# Shaping an antibody interface against a mycobacterial DUF5753 protein

The target is a DUF5753 domain-containing protein from Mycobacterium, possibly one domain of it: MNTLTAQQLVNAITDAGLPVPGSHDVSGLRCPQVGCLDDIESDTISVMTFPSTGRAELYAGSIPDMFQIANVVVRFDASVPPGNRRSYETVLARTLE

The starting antibody Fv, heavy and light chains: VH: EVKLLESGPGLVAPSESLSITCTISGFSVTSYAVSWIRQPPGKGLEWLGVIGYNGNTYFNSLFKSRLSITRDNSKSQVFLEMDSLQTDDTAMYYCAKHNGPEMMAYWGQGTSVTVSS VL: EIVMTQSPKFMSTSIGDRVNITCKATQNIYNFVTWYQQKPGQSPQALIFLATNRYTGVPARFTGSGSGTDFTLTINNVKSEDLADYFCLQDYTDELTFGSGTKLEIK

In silico complex, binder last:
């Protein structure tokens, strides 16, 4: 199971050259109602981590425009074209392995 | 207008297998997880397992060796199978829909299963 | 395995009273607790998720509180229709666990 925080995952994404503009921590606002451990929101993506893979899977199915891997759920802003989303997914998959 | 309806055999002989079908409308089984829960007469609730949006399954460790949860997406059905039934497996069996962070938000009416010779 | 110890096992109360039902987890489960109500002869109905959030349609007199290991469902101004069994659920791990239940009777 992944132990990286949402902020560490965002850092891996920006280190790979992918934009995460306007990122900020919304964990205190969102996680009490969503069940995440942390949540970083930005203009392109939102990154959430959950206490387990199963918990992330229970949440992810109800979310449009999302990518789920391990205990991580990423939601893409509508402005991010589907083709560009694969770059973020690839960085996350690489980082989590 | 989420609906779940359990359909099972009613009576099962000891040592035989149980198959229960959860027939679903109002949501997609590939978007929302479905759990199975049972309740022995006069007793509490026992969570049995879940099948997620992606088909991954998780089980109560006490029952894991005897349980299988599968689905047929085209028929909007989820299936519970349990092997080697004994009399203490007599219970009401429920399926229930998860709604994101809202665990088991909608329940079927349940189907009664009696294990008796 | 996480055990949810629910108390009391039985409670008798009067209309208008305040009732507290508690669950204690064997480890820190943060706020990953759900509460259910089961009226006689009915399927369970969800009341509270993530310790404090009411499901749609649940009256405001039902409130949830707690975090970590100790959780409480409070029923304010008990009504006759609140006669039911109440269950907590831990949903922190991939193996979900119900508490043993509390039977609430109305005098």
């Amino acid at each position: 199971m992944n132990t990286l925080t949402a902020q560490q995952l965002v850092n891996a994404i920006t280190d790979a050259g992918l934009p995460v503009p306007g990122s900020h921590d919304v964990s205190g606002l969102r996680c009490p109602q969503v069940g995440c451990l942390d949540d970083i929101e930005s203009d392109t993506i939102s990154v959430m981590t959950f206490p387990s893979t199963g918990r992330a899977e229970l949440y992810a199915g109800s979310i449009p425009d999302m990518f789920q891997i391990a205990n991580v759920v990423v939601r893409f802003d509508a402005s991010v074209p589907p083709g560009n989303r694969r770059s973020y997914e690839t960085v996350l998959a690489r980082t989590l392995e | 207008e989420v609906k779940l309806l359990e359909s099972g055999p009613g009576l099962v002989a000891p040592s035989e297998s149980l198959s229960i079908t959860c027939t679903i409308s109002g949501f997609s089984v590939t978007s929302y997880a479905v759990s199975w829960i049972r309740q022995p007469p006069g007793k509490g609730l026992e969570w049995l397992g879940v099948i997620g949006y992606n088909g991954n399954t998780y089980f109560n460790s006490l029952f894991k060796s005897r349980l299988s949860i599968t689905r047929d997406n085209s028929k909007s059905q989820v299936f519970l199978e349990m092997d080697s039934l004994q009399t203490d497996d007599t219970a009401m069996y429920y399926c229930a829909k998860h709604n994101g962070p809202e665990m088991m938000a909608y329940w079927g009416q349940g189907t009664s299963v009696t294990v008796s010779s | 395995e996480i055990v949810m110890t629910q108390s009391p096992k039985f409670m008798s109360t009067s209309i208008g009273d305040r009732v507290n039902i508690t669950c204690k987890a064997t480890q820190n489960i943060y706020n990953f607790v759900t509460w259910y109500q089961q009226k006689p002869g009915q399927s369970p109905q969800a009341l509270i998720f993530l310790a404090t959030n009411r499901y749609t349609g649940v009256p405001a007199r039902f409130t949830g509180s707690g975090s970590g290991t100790d959780f409480t469902l409070t029923i304010n101004n008990v009504k006759s229709e609140d006669l039911a069994d109440y269950f907590c659920l831990q949903d922190y791990t991939d193996e979900l666990t119900f508490g043993s239940g509390t039977k609430l009777e109305i005098k």

The site centers on a target helix running from Thr53 to Ser62. Beside it lie a short helical stretch from Cys31 to Val34, loop residues Gly35, Pro51 and Ser52, and strand residues Leu37, Met66 and Gln68.

All structures and binding outcomes here are computed, with no experiment behind them. Numbering is sequential along each chain. Each round tests one mutation against the baseline, the best design so far.

## CDR-L1 and CDR-H1

Round 1 introduces light-chain Y30R, and the complex is predicted to bind more tightly than the baseline. Tyr30 in CDR-L1 has no lasting contact with the target, whereas Arg30 rests against target Leu37. Arginine's long, flexible stem can cover a hydrophobic surface while its charge stays in water, which may explain the gain. Y30R is carried forward.

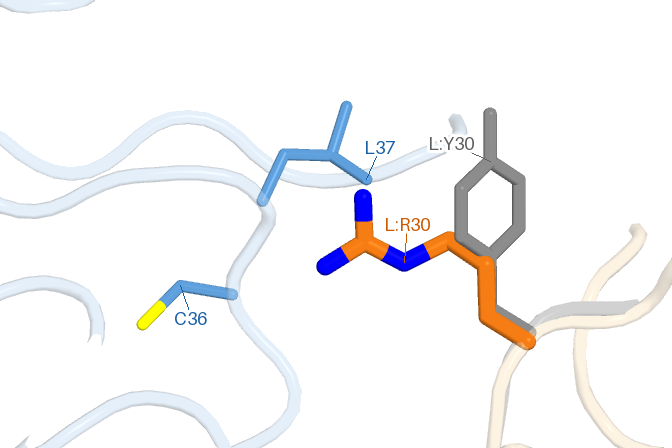
Light-chain Y30R near target Cys36 and Leu37, with the old side chain gray, the new one orange and target residues blue. Here and below, any dashes link polar atoms that lie close in one sampled model; a bond that most other predictions lack is treated as absent in the text.

In round 2, heavy-chain A33W brings a large loss of predicted affinity. Ala33 in CDR-H1 only grazes target Leu58, and the tryptophan variant yields no reliable pose. An indole ring probably needs more room than exists here. Ala33 stays.

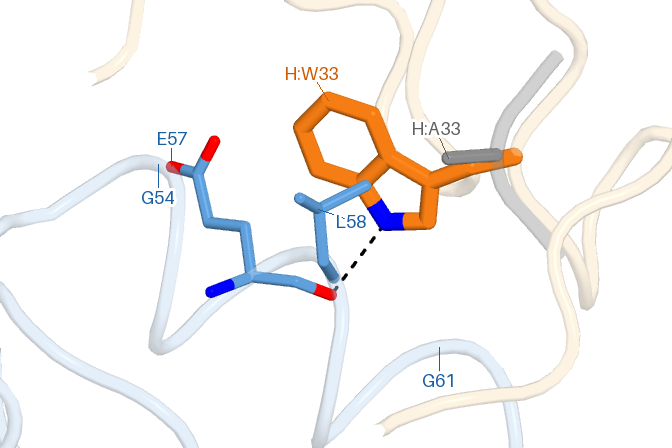
Heavy-chain A33W with target Gly54, Glu57, Leu58 and Gly61.

Round 3 puts S31I in the heavy chain, giving a binder likely on par with the baseline. Ser31 forms a backbone-to-backbone hydrogen bond with target Ser62, while Ile31 packs against that residue instead. The exchange appears even, and serine is retained.

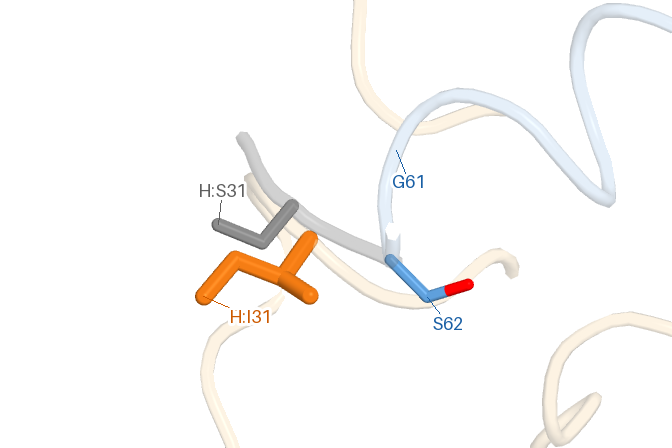
Heavy-chain S31I beside target Gly61 and Ser62.

## The heavy-chain loops along the main helix

In round 4, the binder bearing heavy-chain G52M is predicted to engage the target more tightly. Gly52 in CDR-H2 has no side chain and no stable contact. Met52 lies against target Gly54, Glu57 and Leu58, which share one face of the helix. Its flexible, nonpolar chain plausibly fills an empty space, and G52M joins the baseline.

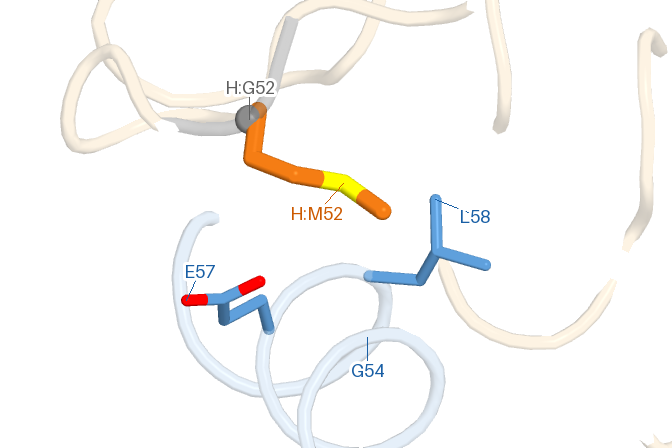
Heavy-chain G52M with target Gly54, Glu57 and Leu58.

For heavy-chain S31P, in round 5, the modelled association is less favorable than the baseline's. The hydrogen bond to target Ser62 disappears with nothing in its place. Heavy-chain Tyr32 also loses its packing on target Ser62, and heavy-chain Tyr53 its packing on target Met66. Since isoleucine gives up the same bond harmlessly, the likelier cause is that proline's rigid ring disturbs the loop and its neighbors. The mutation is dropped.

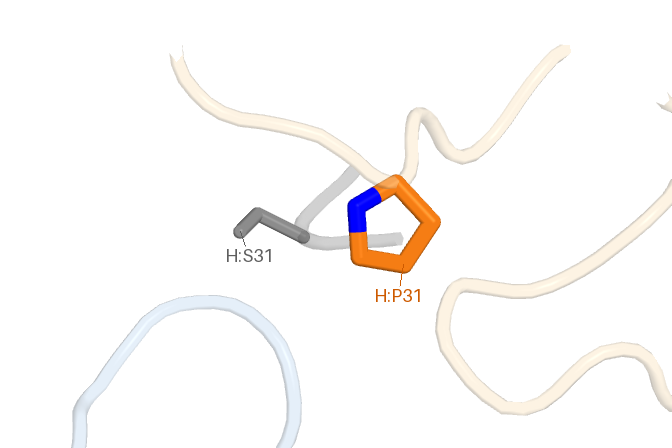
Heavy-chain S31P, with the old binder overlaid on the new pose and no target residue near enough to draw.

Round 6 tries heavy-chain G100V, which is expected to leave binding about as it is. Gly100 in CDR-H3 brushes target Leu58, Tyr59 and Ser62, while Val100 packs against target Val34, Leu58 and Tyr59.

Other contacts shift too. Heavy-chain Pro101 gains a backbone hydrogen bond to target Arg55, and light-chain Phe32 reaches target Leu37. However, heavy-chain Met52 leaves target Leu58, and light-chain Leu50 trades target Gln33 and Val34 for Pro32. Gains and losses seem to cancel, so glycine remains.

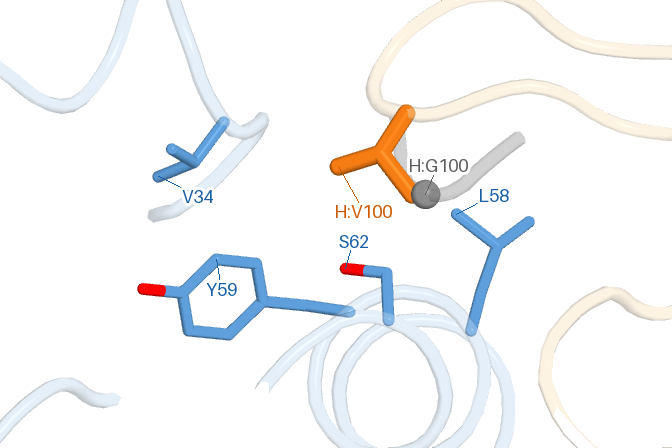
Heavy-chain G100V among target Val34, Leu58, Tyr59 and Ser62.

With heavy-chain P101Y in round 7, the complex is predicted to bind less tightly. Pro101 packs against target Gln33, Val34 and Tyr59, and tyrosine keeps only the latter two. Proline's compact shape and backbone restraint may both suit this part of CDR-H3, and it stays.

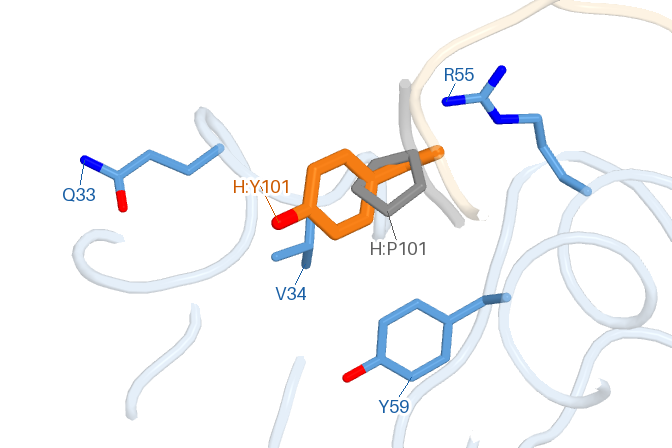
Heavy-chain P101Y with target Gln33, Val34, Arg55 and Tyr59.

In round 8, heavy-chain A33Y causes a steep fall in predicted affinity. Alanine's faint contact with target Leu58 gives way to a complex that cannot be modelled with confidence. As with tryptophan, crowding is the likely reason: a light touch need not mean spare room. The baseline is unchanged.

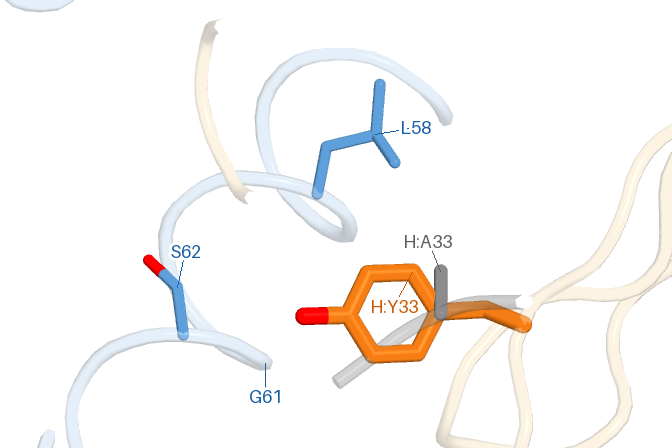
Heavy-chain A33Y near target Leu58, Gly61 and Ser62.

Round 9 places G100P in the heavy chain, making a likely poorer binder. Pro100 packs against target Leu58 and Tyr59, which glycine only skims, so the contacts do not explain the loss. Proline may force a backbone shape that suits the loop badly. Gly100 is kept.

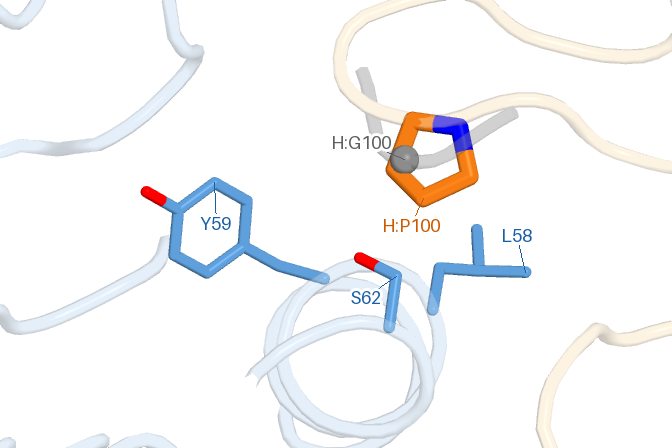
Heavy-chain G100P with target Leu58, Tyr59 and Ser62.

In round 10, the binder bearing heavy-chain P101I is predicted to hold the target less tightly. Like tyrosine, isoleucine keeps target Val34 and Tyr59 but misses Gln33. Light-chain Asn53 also loses its hydrogen bond to the backbone of target Pro32. Hydrophobicity alone apparently cannot stand in for proline's shape, so the mutation is set aside.

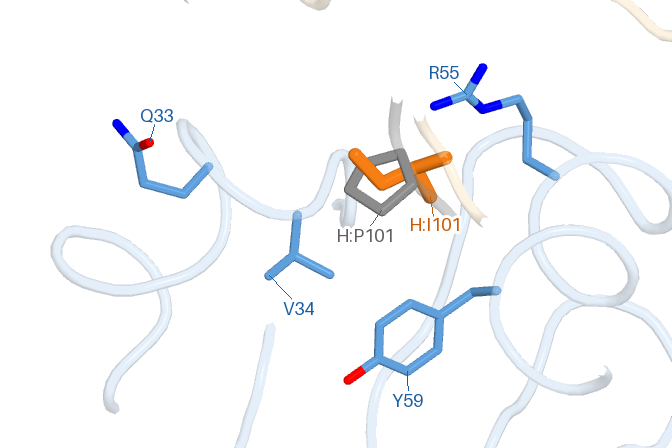
Heavy-chain P101I with target Gln33, Val34, Arg55 and Tyr59.

## CDR-L3 and CDR-H3 around target Leu58

For light-chain L96Y, in round 11, the computed association is more favorable than the baseline's. Leu96 in CDR-L3 makes no persistent target contact, and Tyr96 just reaches target Leu58. Meanwhile, light-chain Asp94 gains packing against target Gly54. With so little direct contact, the ring may help mainly by positioning its loop. L96Y is carried forward.

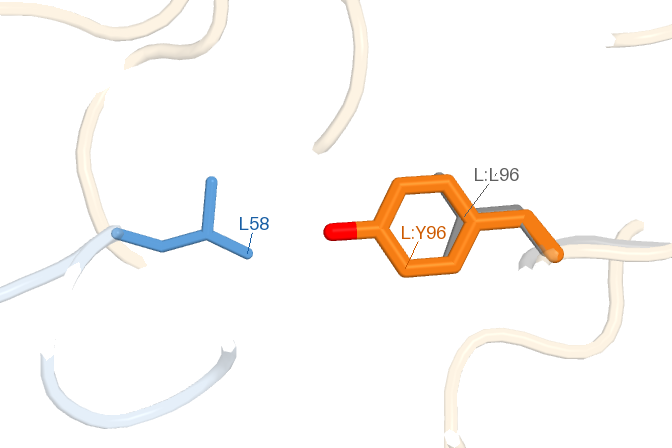
Light-chain L96Y near target Leu58.

Round 12 tests heavy-chain G100L, which is expected to weaken binding sharply. Leu100 turns glycine's glancing contacts with target Leu58 and Tyr59 into packing, and heavy-chain Pro101 picks up target Gln33. Yet light-chain Leu50 loses target Val34, and light-chain Asp94 loses target Gly54. Leucine, longer than the tolerated valine, may wedge the light chain out of position. Glycine stays.

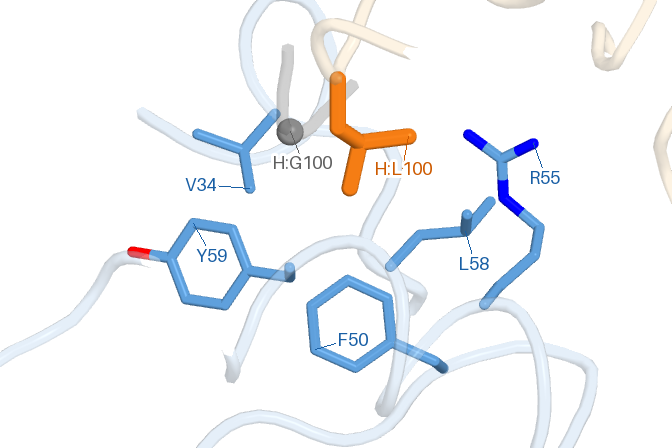
Heavy-chain G100L among target Val34, Phe50, Arg55, Leu58 and Tyr59.

## Polar contacts along the helix

With heavy-chain S31L in round 13, the complex is predicted to bind about as tightly as the baseline. Leu31 preserves serine's backbone hydrogen bond with target Ser62 and adds packing against target Gly61. Extra nonpolar surface seems to count for little at this end of the helix, and Ser31 remains.

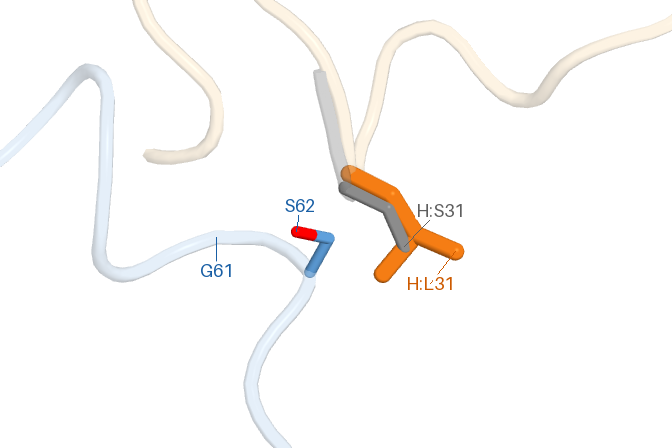
Heavy-chain S31L beside target Gly61 and Ser62.

In round 14, heavy-chain N56H leaves predicted affinity roughly level. In CDR-H2, both Asn56 and His56 pack against target Glu57 and hydrogen-bond to it. Either side chain can donate to a carboxylate, which probably makes them interchangeable. Asparagine is retained.

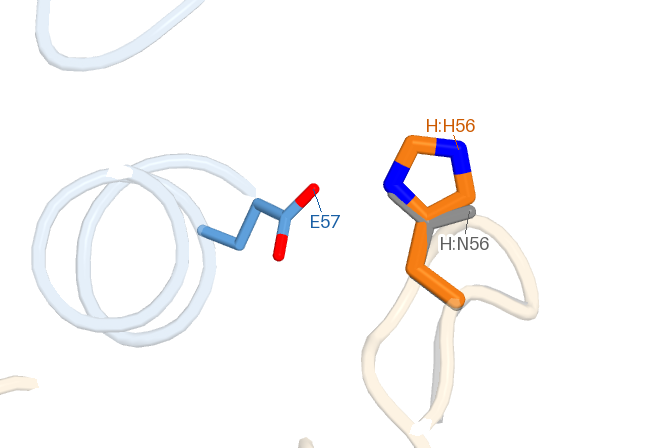
Heavy-chain N56H with target Glu57.

Round 15 puts D94W in the light chain, giving a likely weaker binder. Asp94 hydrogen-bonds to target Ser52 and to the backbone of target Gly54, against which it also packs. Trp94 keeps no stable contact. A small carboxylate suits the exposed backbone NH groups at the start of a helix, a role that an indole cannot fill. Asp94 stays.

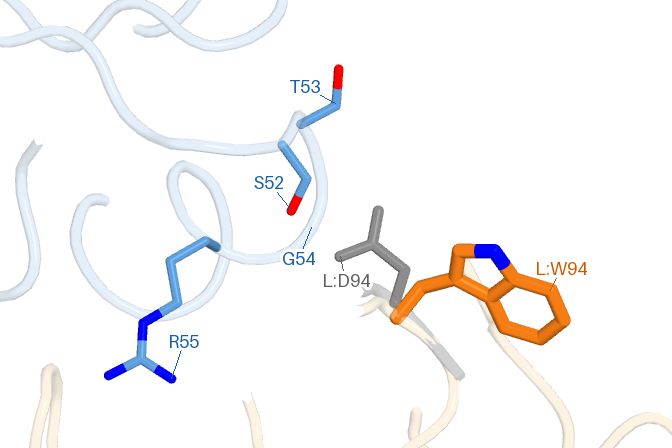
Light-chain D94W with target Ser52, Thr53, Gly54 and Arg55.

## The assembled interface

The best design combines light-chain Y30R and L96Y with heavy-chain G52M: VH: EVKLLESGPGLVAPSESLSITCTISGFSVTSYAVSWIRQPPGKGLEWLGVIMYNGNTYFNSLFKSRLSITRDNSKSQVFLEMDSLQTDDTAMYYCAKHNGPEMMAYWGQGTSVTVSS VL: EIVMTQSPKFMSTSIGDRVNITCKATQNIRNFVTWYQQKPGQSPQALIFLATNRYTGVPARFTGSGSGTDFTLTINNVKSEDLADYFCLQDYTDEYTFGSGTKLEIK

Its predicted binding is far better than that of the starting antibody, and its interface is modelled with confidence. Light-chain Asp91, though never mutated, now forms a salt bridge and a backbone hydrogen bond with target Arg55.

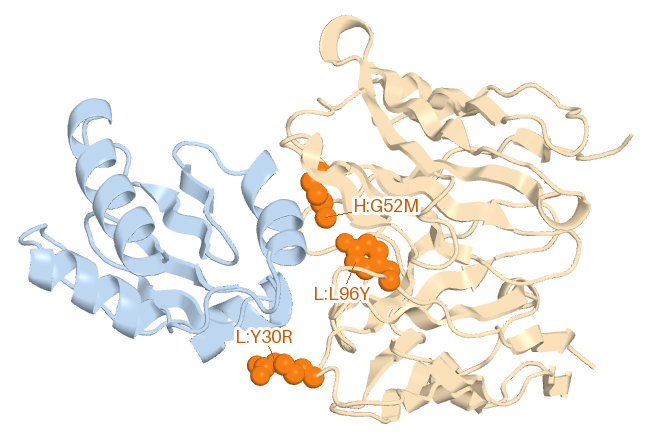
The whole final complex, with the target pale blue, the binder pale orange and side chains that differ from the start as orange spheres.

## What this target wants

The predictions favor close coverage of the main helix. On the heavy chain, that means a flexible, nonpolar Met52 over target Gly54, Glu57 and Leu58, and hydrogen-bond donors around target Glu57: Asn54, Tyr58 and either asparagine or histidine at 56. Heavy-chain Tyr53, His98 and Met103 supply further packing, though they are untested here.

On the light chain, the predictions favor a long Arg30 reaching target Leu37, an aromatic Tyr96 near target Leu58 and a small hydrogen-bond acceptor, Asp94, at the start of the helix.

They also favor keeping heavy-chain Ala33 small, Gly100 unchanged or at most valine, and Pro101 in place. Heavy-chain position 31 accepts serine, isoleucine or leucine alike. The substitutions to avoid are large aromatics at heavy-chain 33 or light-chain 94, proline at heavy-chain 31 or 100, leucine at heavy-chain 100, and tyrosine or isoleucine at heavy-chain 101. Across this site, added bulk is predicted to help only where it leaves the neighboring contacts largely intact.